# A nanobody against an actinomycete YqeY-like protein

The target is a YqeY-like protein from Actinomycetes, or possibly one domain of it. The site is a largely helical surface where glutamates and arginines lie among alanine, valine, leucine and tyrosine side chains.

Target sequence: MRESLRDDLRVALRSRDRVAITALRSALAAIDNAEAIPLDGPVAGSEHVAGAAVGLGSAEAERRLLTEEDLRSILEQEIRERRVAAAEYERHGRDDRAQRLRAEADILSQHLSPPR

Starting nanobody (VHH): QVQLVESGGGVVQPGRSLRLSCAASGFIFSLNAMGWYRQAPGKQRELVASIDGGGSDTYYADSVKGRFTISRDNSKNTMYLQMNSLKPEDTAVYYCAKLHKLDDDLVATVWGQGTQVTVSS

A model of the two together, with the target as the first chain:
């Protein structure tokens, strides 16, 4: 999933497809954000959780391990947020915003299908 | 799942202050722009203030500039709106929002339930 998003971003950049660029960068950023949450460090550093600090060899936090199910869940969240927001903007006369959000959601939804 | 919960609303006299809070969960708070919107009865929802993920880039609507201050504490996943010198025209339901940057626009994609602010004598 992540690699197909990156491949399509590269294609979108070459074709100057602004809607696709925006959607794909935003989705990849959401995945990177989910991986940036430290599993051990911040909990130990902020409170008295003695067990969380055991075994940490460096001061750096481990990256969160994301399964393909996690990646799908993140992408489904990004799609849902855009589609819900689009419907709301359409009801309030902002068809311009609604159309752009739906176009982004449609691009991202192509990545929910299993690879060939 | 993204959740936004507003608090701090109430009934106050003109000239007084309130501080609104928005507790956020379900996403990396520090990497996302956030905003406060309000909706007065019979009117459309309007952006009051916004703040970028790092907290350094802020925007204010002209009607609140100099009176309202948006801030965030990324260690607590909380955004604030300090509302000073409140006027009756500030009466509205105030909404916390997670913002999404379109290419040339900034839009809200997730909303809280809202908190009522009423300014009356």
């Amino acid at each position: 999933m992540r690699e197909s998003l990156r491949d399509d971003l590269r294609v979108a950049l070459r074709s100057r497809d602004r809607v696709a660029i925006t959607a794909l960068r935003s989705a990849l950023a959401a995945i990177d954000n989910a991986e940036a949450i430290p599993l051990d460090g911040p909990v130990a550093g902020s409170e008295h959780v003695a067990g969380a600090a055991v075994g940490l060899g460096s001061a750096e936090a481990e990256r969160r391990l994301l399964t393909e199910e996690d990646l799908r869940s993140i992408l489904e969240q990004e799609i849902r947020e855009r589609r819900v927001a689009a419907a709301e903007y359409e009801r309030h006369g902002r068809d311009d915003r609604a159309q752009r959000l739906r176009a982004e959601a449609d691009i991202l939804s192509q990545h929910l299908s299993p690879p060939r | 799942q993204v959740q936004l919960v507003e608090s701090g609303g109430g009934v106050v006299q003109p000239g007084r202050s309130l501080r609104l809070s928005c507790a956020a969960s379900g996403f990396i708070f520090s990497l996302n722009a956030m905003g406060w919107y309000r909706q007065a009865p019979g009117k459309q929802r309007e952006l009051v203030a916004s703040i970028d993920g790092g907290g350094s880039d802020t925007y204010y609507a002209d009607s609140v500039k100099g009176r309202f201050t948006i801030s965030r504490d990324n260690s607590k996943n909380t955004m604030y709106l300090q509302m000073n010198s409140l006027k009756p025209e500030d009466t509205a339901v105030y909404y916390c929002a997670k913002l999404h940057k379109l290419d040339d626009d900034l839009v809200a994609t997730v909303w809280g339930q809202g908190t009522q602010v009423t300014v009356s004598s």

Residues are numbered sequentially along each chain, not by an antibody scheme. All structures and binding changes here are computed, not measured.

In the starting model, the binder's CDR1 loop rests on target Asn33, while CDR3, including positions 98 to 110, supplies the other contacts. Each design is built on the current lead, initially this nanobody, and compared with it.

## Design 1: I28L/H100R

Binder Ile28 lies against target Asn33, and His100 hydrogen-bonds to target Glu104. With both replaced, the modelled interaction gets much stronger, and this design becomes the current lead.

Leu28 stays on Asn33. In a shifted pose, the new Arg100 hydrogen-bonds to target Ser26 and forms salt bridges with Glu78 and Glu81, despite the like charge of nearby Arg82. Binder Asp103 also pairs with target Arg97. Charge matching probably contributes, although neither edit is tested alone.

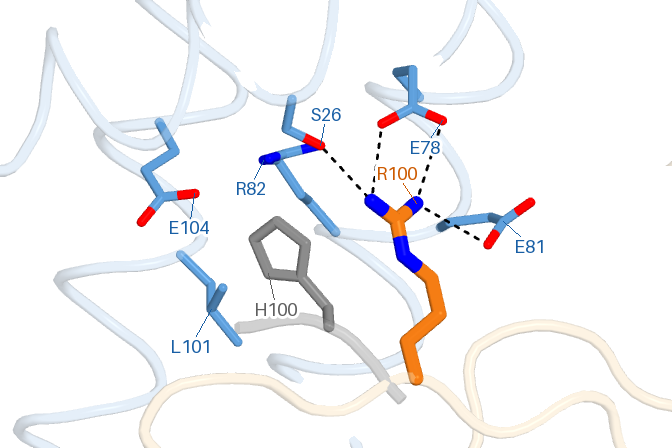
H100R near target Ser26, Glu78, Glu81, Arg82 and Glu104, with the old side chain gray, the new one orange and target residues blue. These views use one predicted model apiece and draw its polar contacts as dashes; the text follows the consensus of the predictions, so the two can differ.

## Design 2: L31F

Leu31, in the binder's CDR1, only grazes target Asn33. Phenylalanine here brings a large predicted loss. No reliable pose emerges, and so slight an original contact does not explain why.

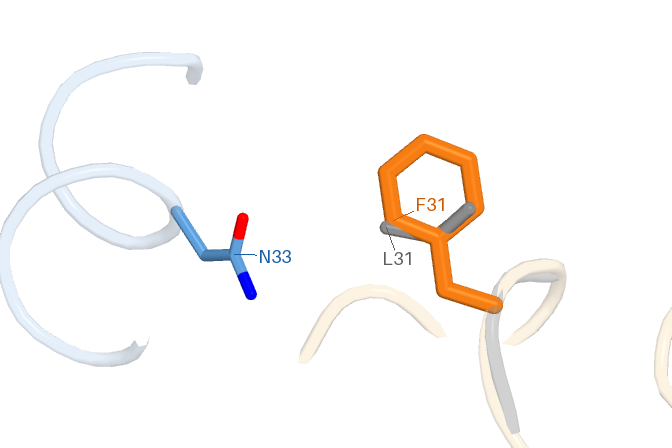
L31F overlaid on the lead's pose, beside target Asn33.

## Design 3: V110Y

Binder Val110 rests against target Glu81. The calculation strongly disfavors tyrosine in its place. The complex cannot be modelled with confidence, perhaps because the ring needs more room than the helix leaves.

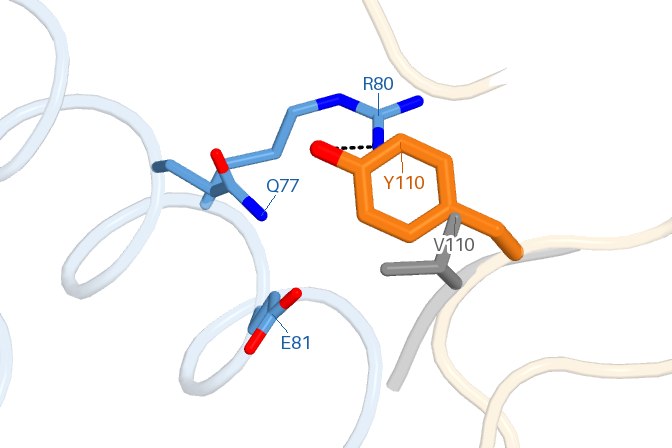
V110Y with target Gln77, Arg80 and Glu81.

## Design 4: D105I/T109I

Binder Asp105 forms salt bridges with target Arg94 and Arg97, and both touches and hydrogen-bonds to Tyr89. Binder Thr109 sits against target Glu81 and hydrogen-bonds to it. With isoleucine at both positions, predicted binding is greatly reduced.

The binder's placement becomes uncertain. Offering hydrocarbon to charged partners is a plausible cost at either position.

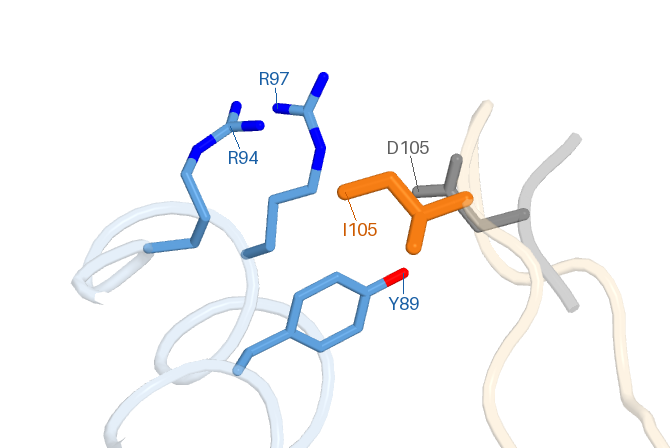
D105I with target Tyr89, Arg94 and Arg97.

## Design 5: V107A/V110T

Binder Val107 nestles among target Ala85, Glu88 and Tyr89, while Val110 meets target Glu81. Together, the edits are predicted to weaken binding.

Ala107 only brushes target Ala85 and Tyr89, and Thr110 scarcely reaches target Glu81 and Val84. Lost nonpolar packing may be responsible, and a new salt bridge from framework Arg45 to target Glu88 does not make up the difference.

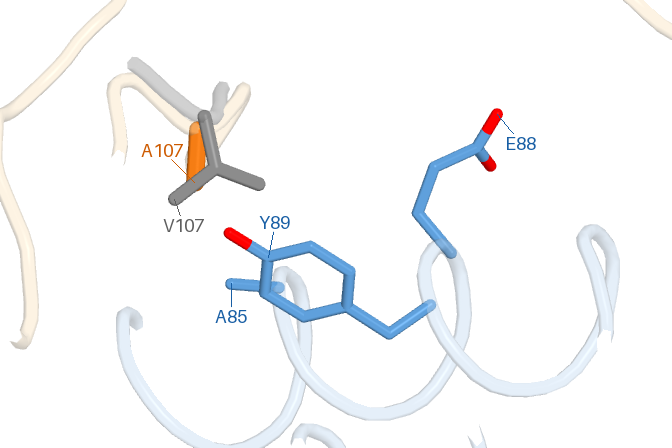
V107A with target Ala85, Glu88 and Tyr89.

## Design 6: D105G

This edit removes the binder side chain that links target Tyr89, Arg94 and Arg97. The modelled interaction gets much weaker, with no dependable pose. As a lone edit, it suggests that the carboxylate is an anchor, though glycine may also loosen the loop.

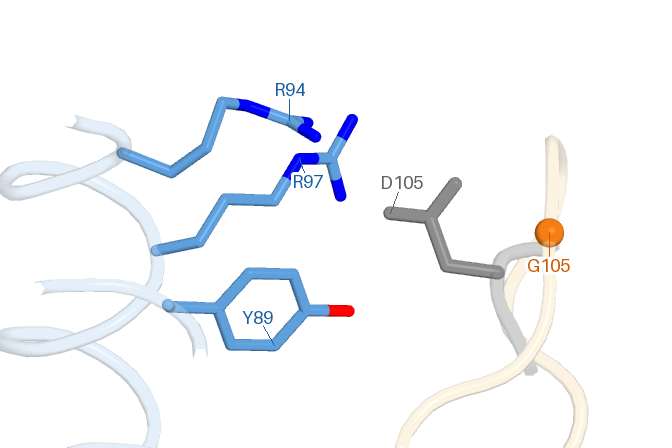
D105G overlaid on the lead's pose, with target Tyr89, Arg94 and Arg97.

## Design 7: L28D/V110H

Binder Leu28 and Val110 contact target Asn33 and Glu81, respectively. Exchanging them for aspartate and histidine gives a predicted loss.

His110 still meets Glu81, but Asp28 finds no lasting partner. The pose shifts, adding framework contacts with target Glu88, Arg91 and His92 while separating binder Asp103 from target Arg97. Either edit could drive this rearrangement.

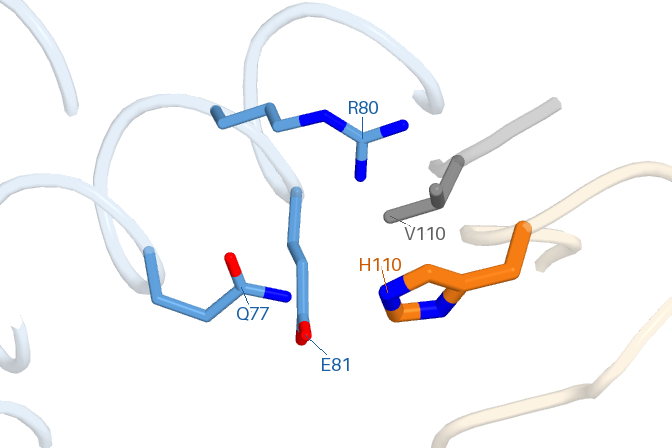
V110H with target Gln77, Arg80 and Glu81.

## Design 8: L28T/K98Y

Binder Leu28 touches target Asn33, and Lys98 forms a salt bridge with target Glu81. After both edits, predicted binding is essentially unchanged, so the current lead stays.

Thr28 makes no consistent contact, and Tyr98 lies against Glu81. Ring packing may offset the lost charge pair, or neither original contact may matter much.

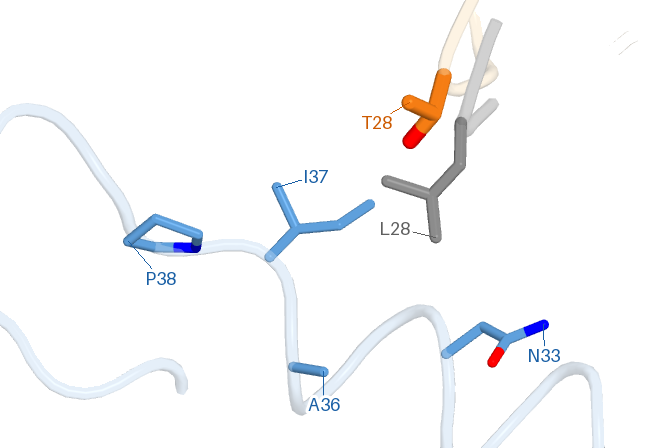
L28T with target Asn33, Ala36, Ile37 and Pro38.

## Design 9: D105G/T109S

Glycine replaces binder Asp105, the partner of target Tyr89, Arg94 and Arg97, and serine replaces Thr109 beside target Glu81. The pair is strongly disfavored by the calculation and yields no trustworthy pose. Since D105G alone does likewise, little can be learned about serine.

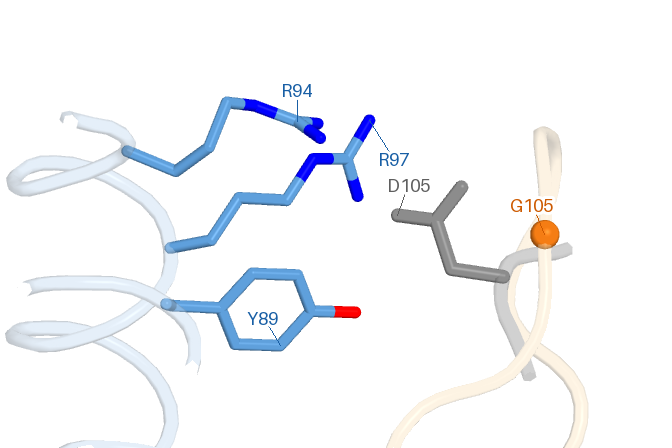
D105G superimposed on the lead's pose, near target Tyr89, Arg94 and Arg97.

## Design 10: R100F

Binder Arg100 engages target Ser26, Glu78 and Glu81. Phenylalanine is predicted to weaken binding sharply, and the pose is left unresolved. The ring offers bulk without charge or hydrogen-bond donors, which this acidic patch probably requires.

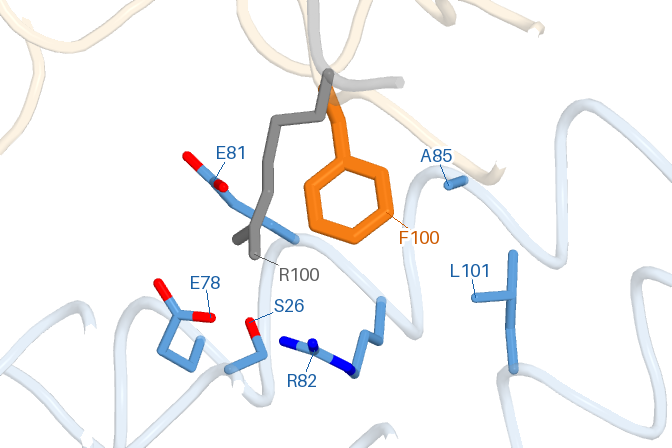
R100F with target Ser26, Glu78, Glu81 and Arg82.

## Design 11: A108V/T109W

Binder Ala108 lightly touches target Val84, Ala85 and Glu88, and Thr109 hydrogen-bonds to target Glu81. Enlarging both produces a large predicted loss. No convincing complex forms in the model, possibly because of crowding against the helix.

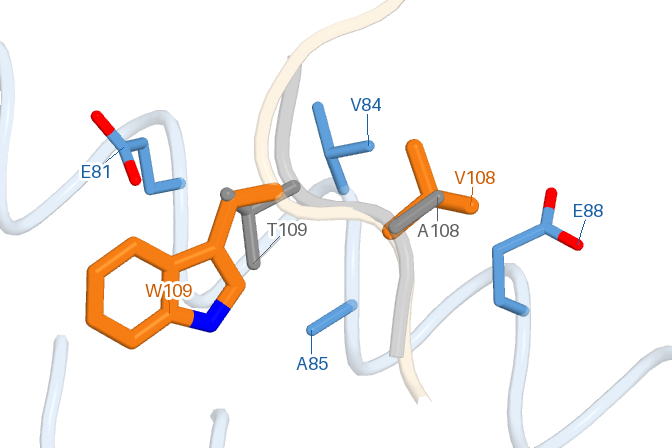
A108V/T109W overlaid on the lead's pose, with target Glu81, Val84, Ala85 and Glu88.

## Design 12: T109L

Here binder Thr109, lying against target Glu81, changes alone. Predicted binding is greatly reduced, and the docking is uncertain. Either the lost hydroxyl or the added bulk could matter, and this design cannot distinguish them.

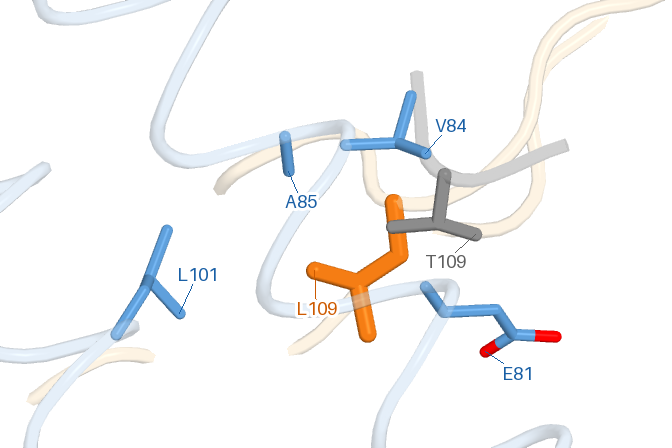
T109L with target Glu81, Val84, Ala85 and Leu101.

## Design 13: K98H/D105W

Binder Lys98 pairs with target Glu81, and Asp105 with target Arg94 and Arg97. With histidine and tryptophan, the modelled interaction gets far weaker and has no settled geometry. Losing the aspartate could suffice, as with D105G, but histidine's share is unknown.

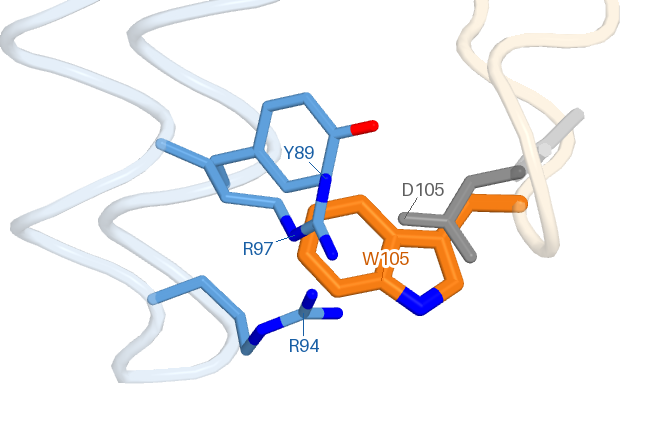
D105W overlaid on the lead's pose, with target Tyr89, Arg94 and Arg97.

## Design 14: V110A

Binder Val110, against target Glu81, is trimmed to alanine. The calculation favors this edit, which joins I28L/H100R in the current lead.

Ala110 merely skims target Val84, while binder Leu102 gains contact with target Arg82 and gives up a backbone hydrogen bond to Tyr89. A small residue may let the loop settle better, consistent with the predicted losses in designs carrying tyrosine, histidine or threonine here.

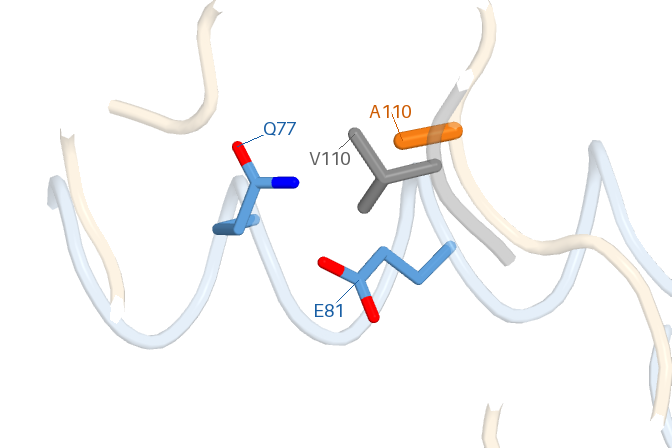
V110A with target Gln77 and Glu81.

## Design 15: L102F/T109A

Binder Leu102 lies against target Arg82 and Leu101, and Thr109 still hydrogen-bonds to target Glu81. The result is a predicted gain, and both edits pass into the current lead.

Phe102 keeps leucine's partners and also reaches target Ala85. Ala109 stays against Glu81 without the hydrogen bond, and binder Asp105 regains its hold on target Tyr89. The ring may fill its space better, though the credit cannot be divided. The hydroxyl at 109 appears dispensable, pointing to bulk as the problem with T109L.

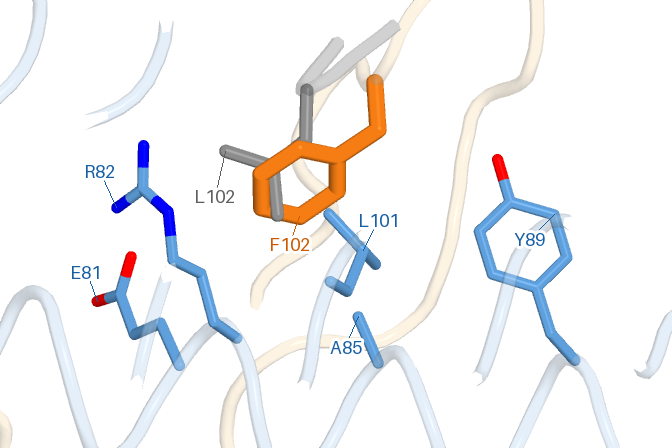
L102F with target Arg82, Ala85, Tyr89 and Leu101.

## Design 16: A108K

In the current lead, binder Ala108 rests on target Glu88. Lysine is predicted to weaken binding severely and gives no reliable pose. A positive charge beside glutamate looks complementary, so the contacts do not explain this result.

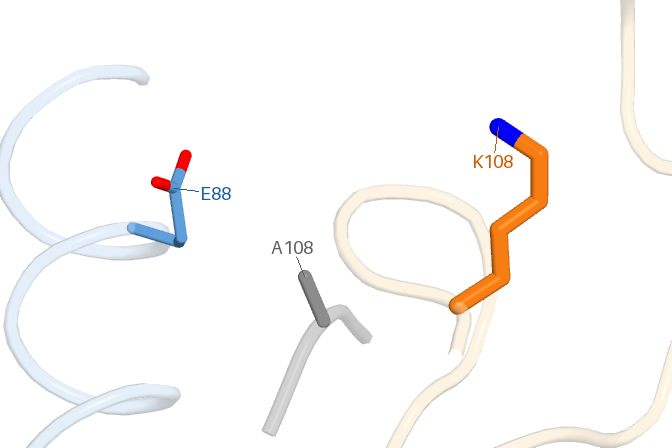
A108K with target Glu88.

## Design 17: A108L

The same binder alanine, next to target Glu88, becomes leucine. Predicted binding is about the same, and the edit is not carried forward.

Leu108 contacts target Val84 and Glu88, and its backbone hydrogen-bonds to that of Ala85. Framework Arg45 also pairs with Glu88. There seems to be room here, but added contacts need not bring a gain.

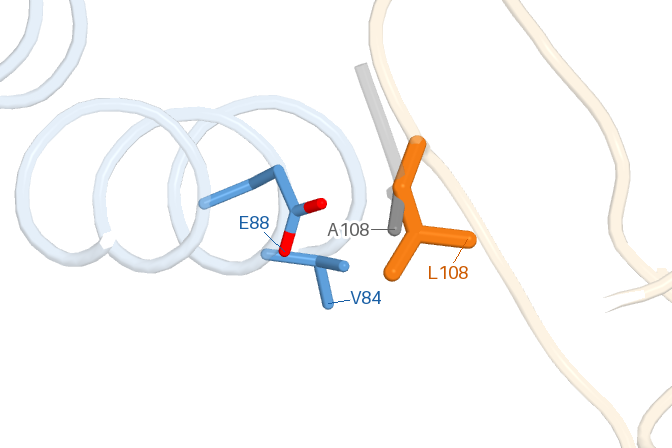
A108L with target Val84 and Glu88.

## Design 18: R100D

This edit reverses the charge of binder Arg100, the partner of target Ser26, Glu78 and Glu81. A large predicted loss follows, with no credible placement. Repulsion from the glutamates probably outweighs any attraction to target Arg82.

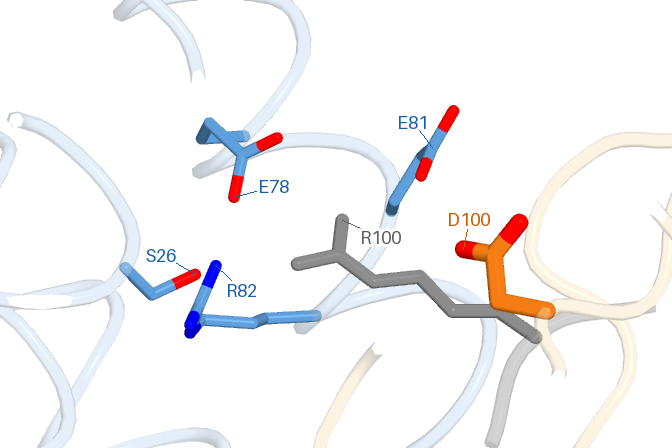
R100D overlaid on the lead's pose, with target Ser26, Glu78, Glu81 and Arg82.

## The final design: I28L/H100R/L102F/T109A/V110A

Design 15 is the best overall. Its predicted binding is greatly improved over the start, and its interface is modelled with confidence.

Final sequence: QVQLVESGGGVVQPGRSLRLSCAASGFLFSLNAMGWYRQAPGKQRELVASIDGGGSDTYYADSVKGRFTISRDNSKNTMYLQMNSLKPEDTAVYYCAKLRKFDDDLVAAAWGQGTQVTVSS

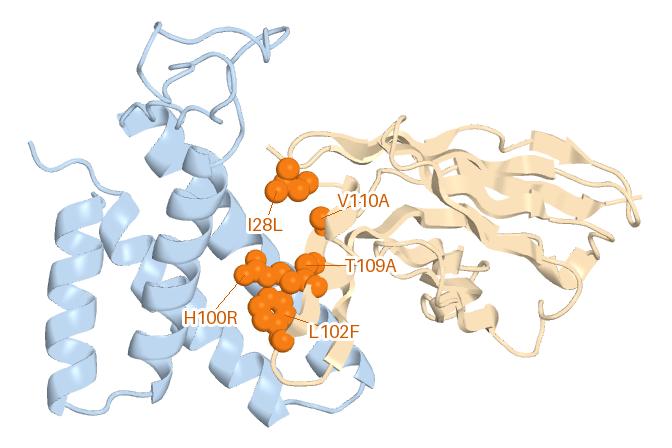
The final complex, with the target pale blue, the binder pale orange and side chains that differ from the start as orange spheres.

## What this target wants from a binder

The predictions favor a CDR3 that matches both charged patches. Binder position 100 calls for arginine facing target Glu78 and Glu81, supported by binder Lys98. Position 105 calls for aspartate facing target Tyr89 and Arg94, while binder Asp103 pairs with target Arg97.

Between these anchors, the models favor nonpolar packing: Phe102 against target Arg82, Ala85 and Leu101, and Val107 against target Ala85, Glu88 and Tyr89. The evidence for both comes from paired edits. Small side chains suit binder positions 109 and 110, and position 108 accepts alanine or leucine.

The calculations argue against removing the charge at binder position 100 or 105, adding bulk at 109 or 110, and placing lysine at 108 or phenylalanine at 31.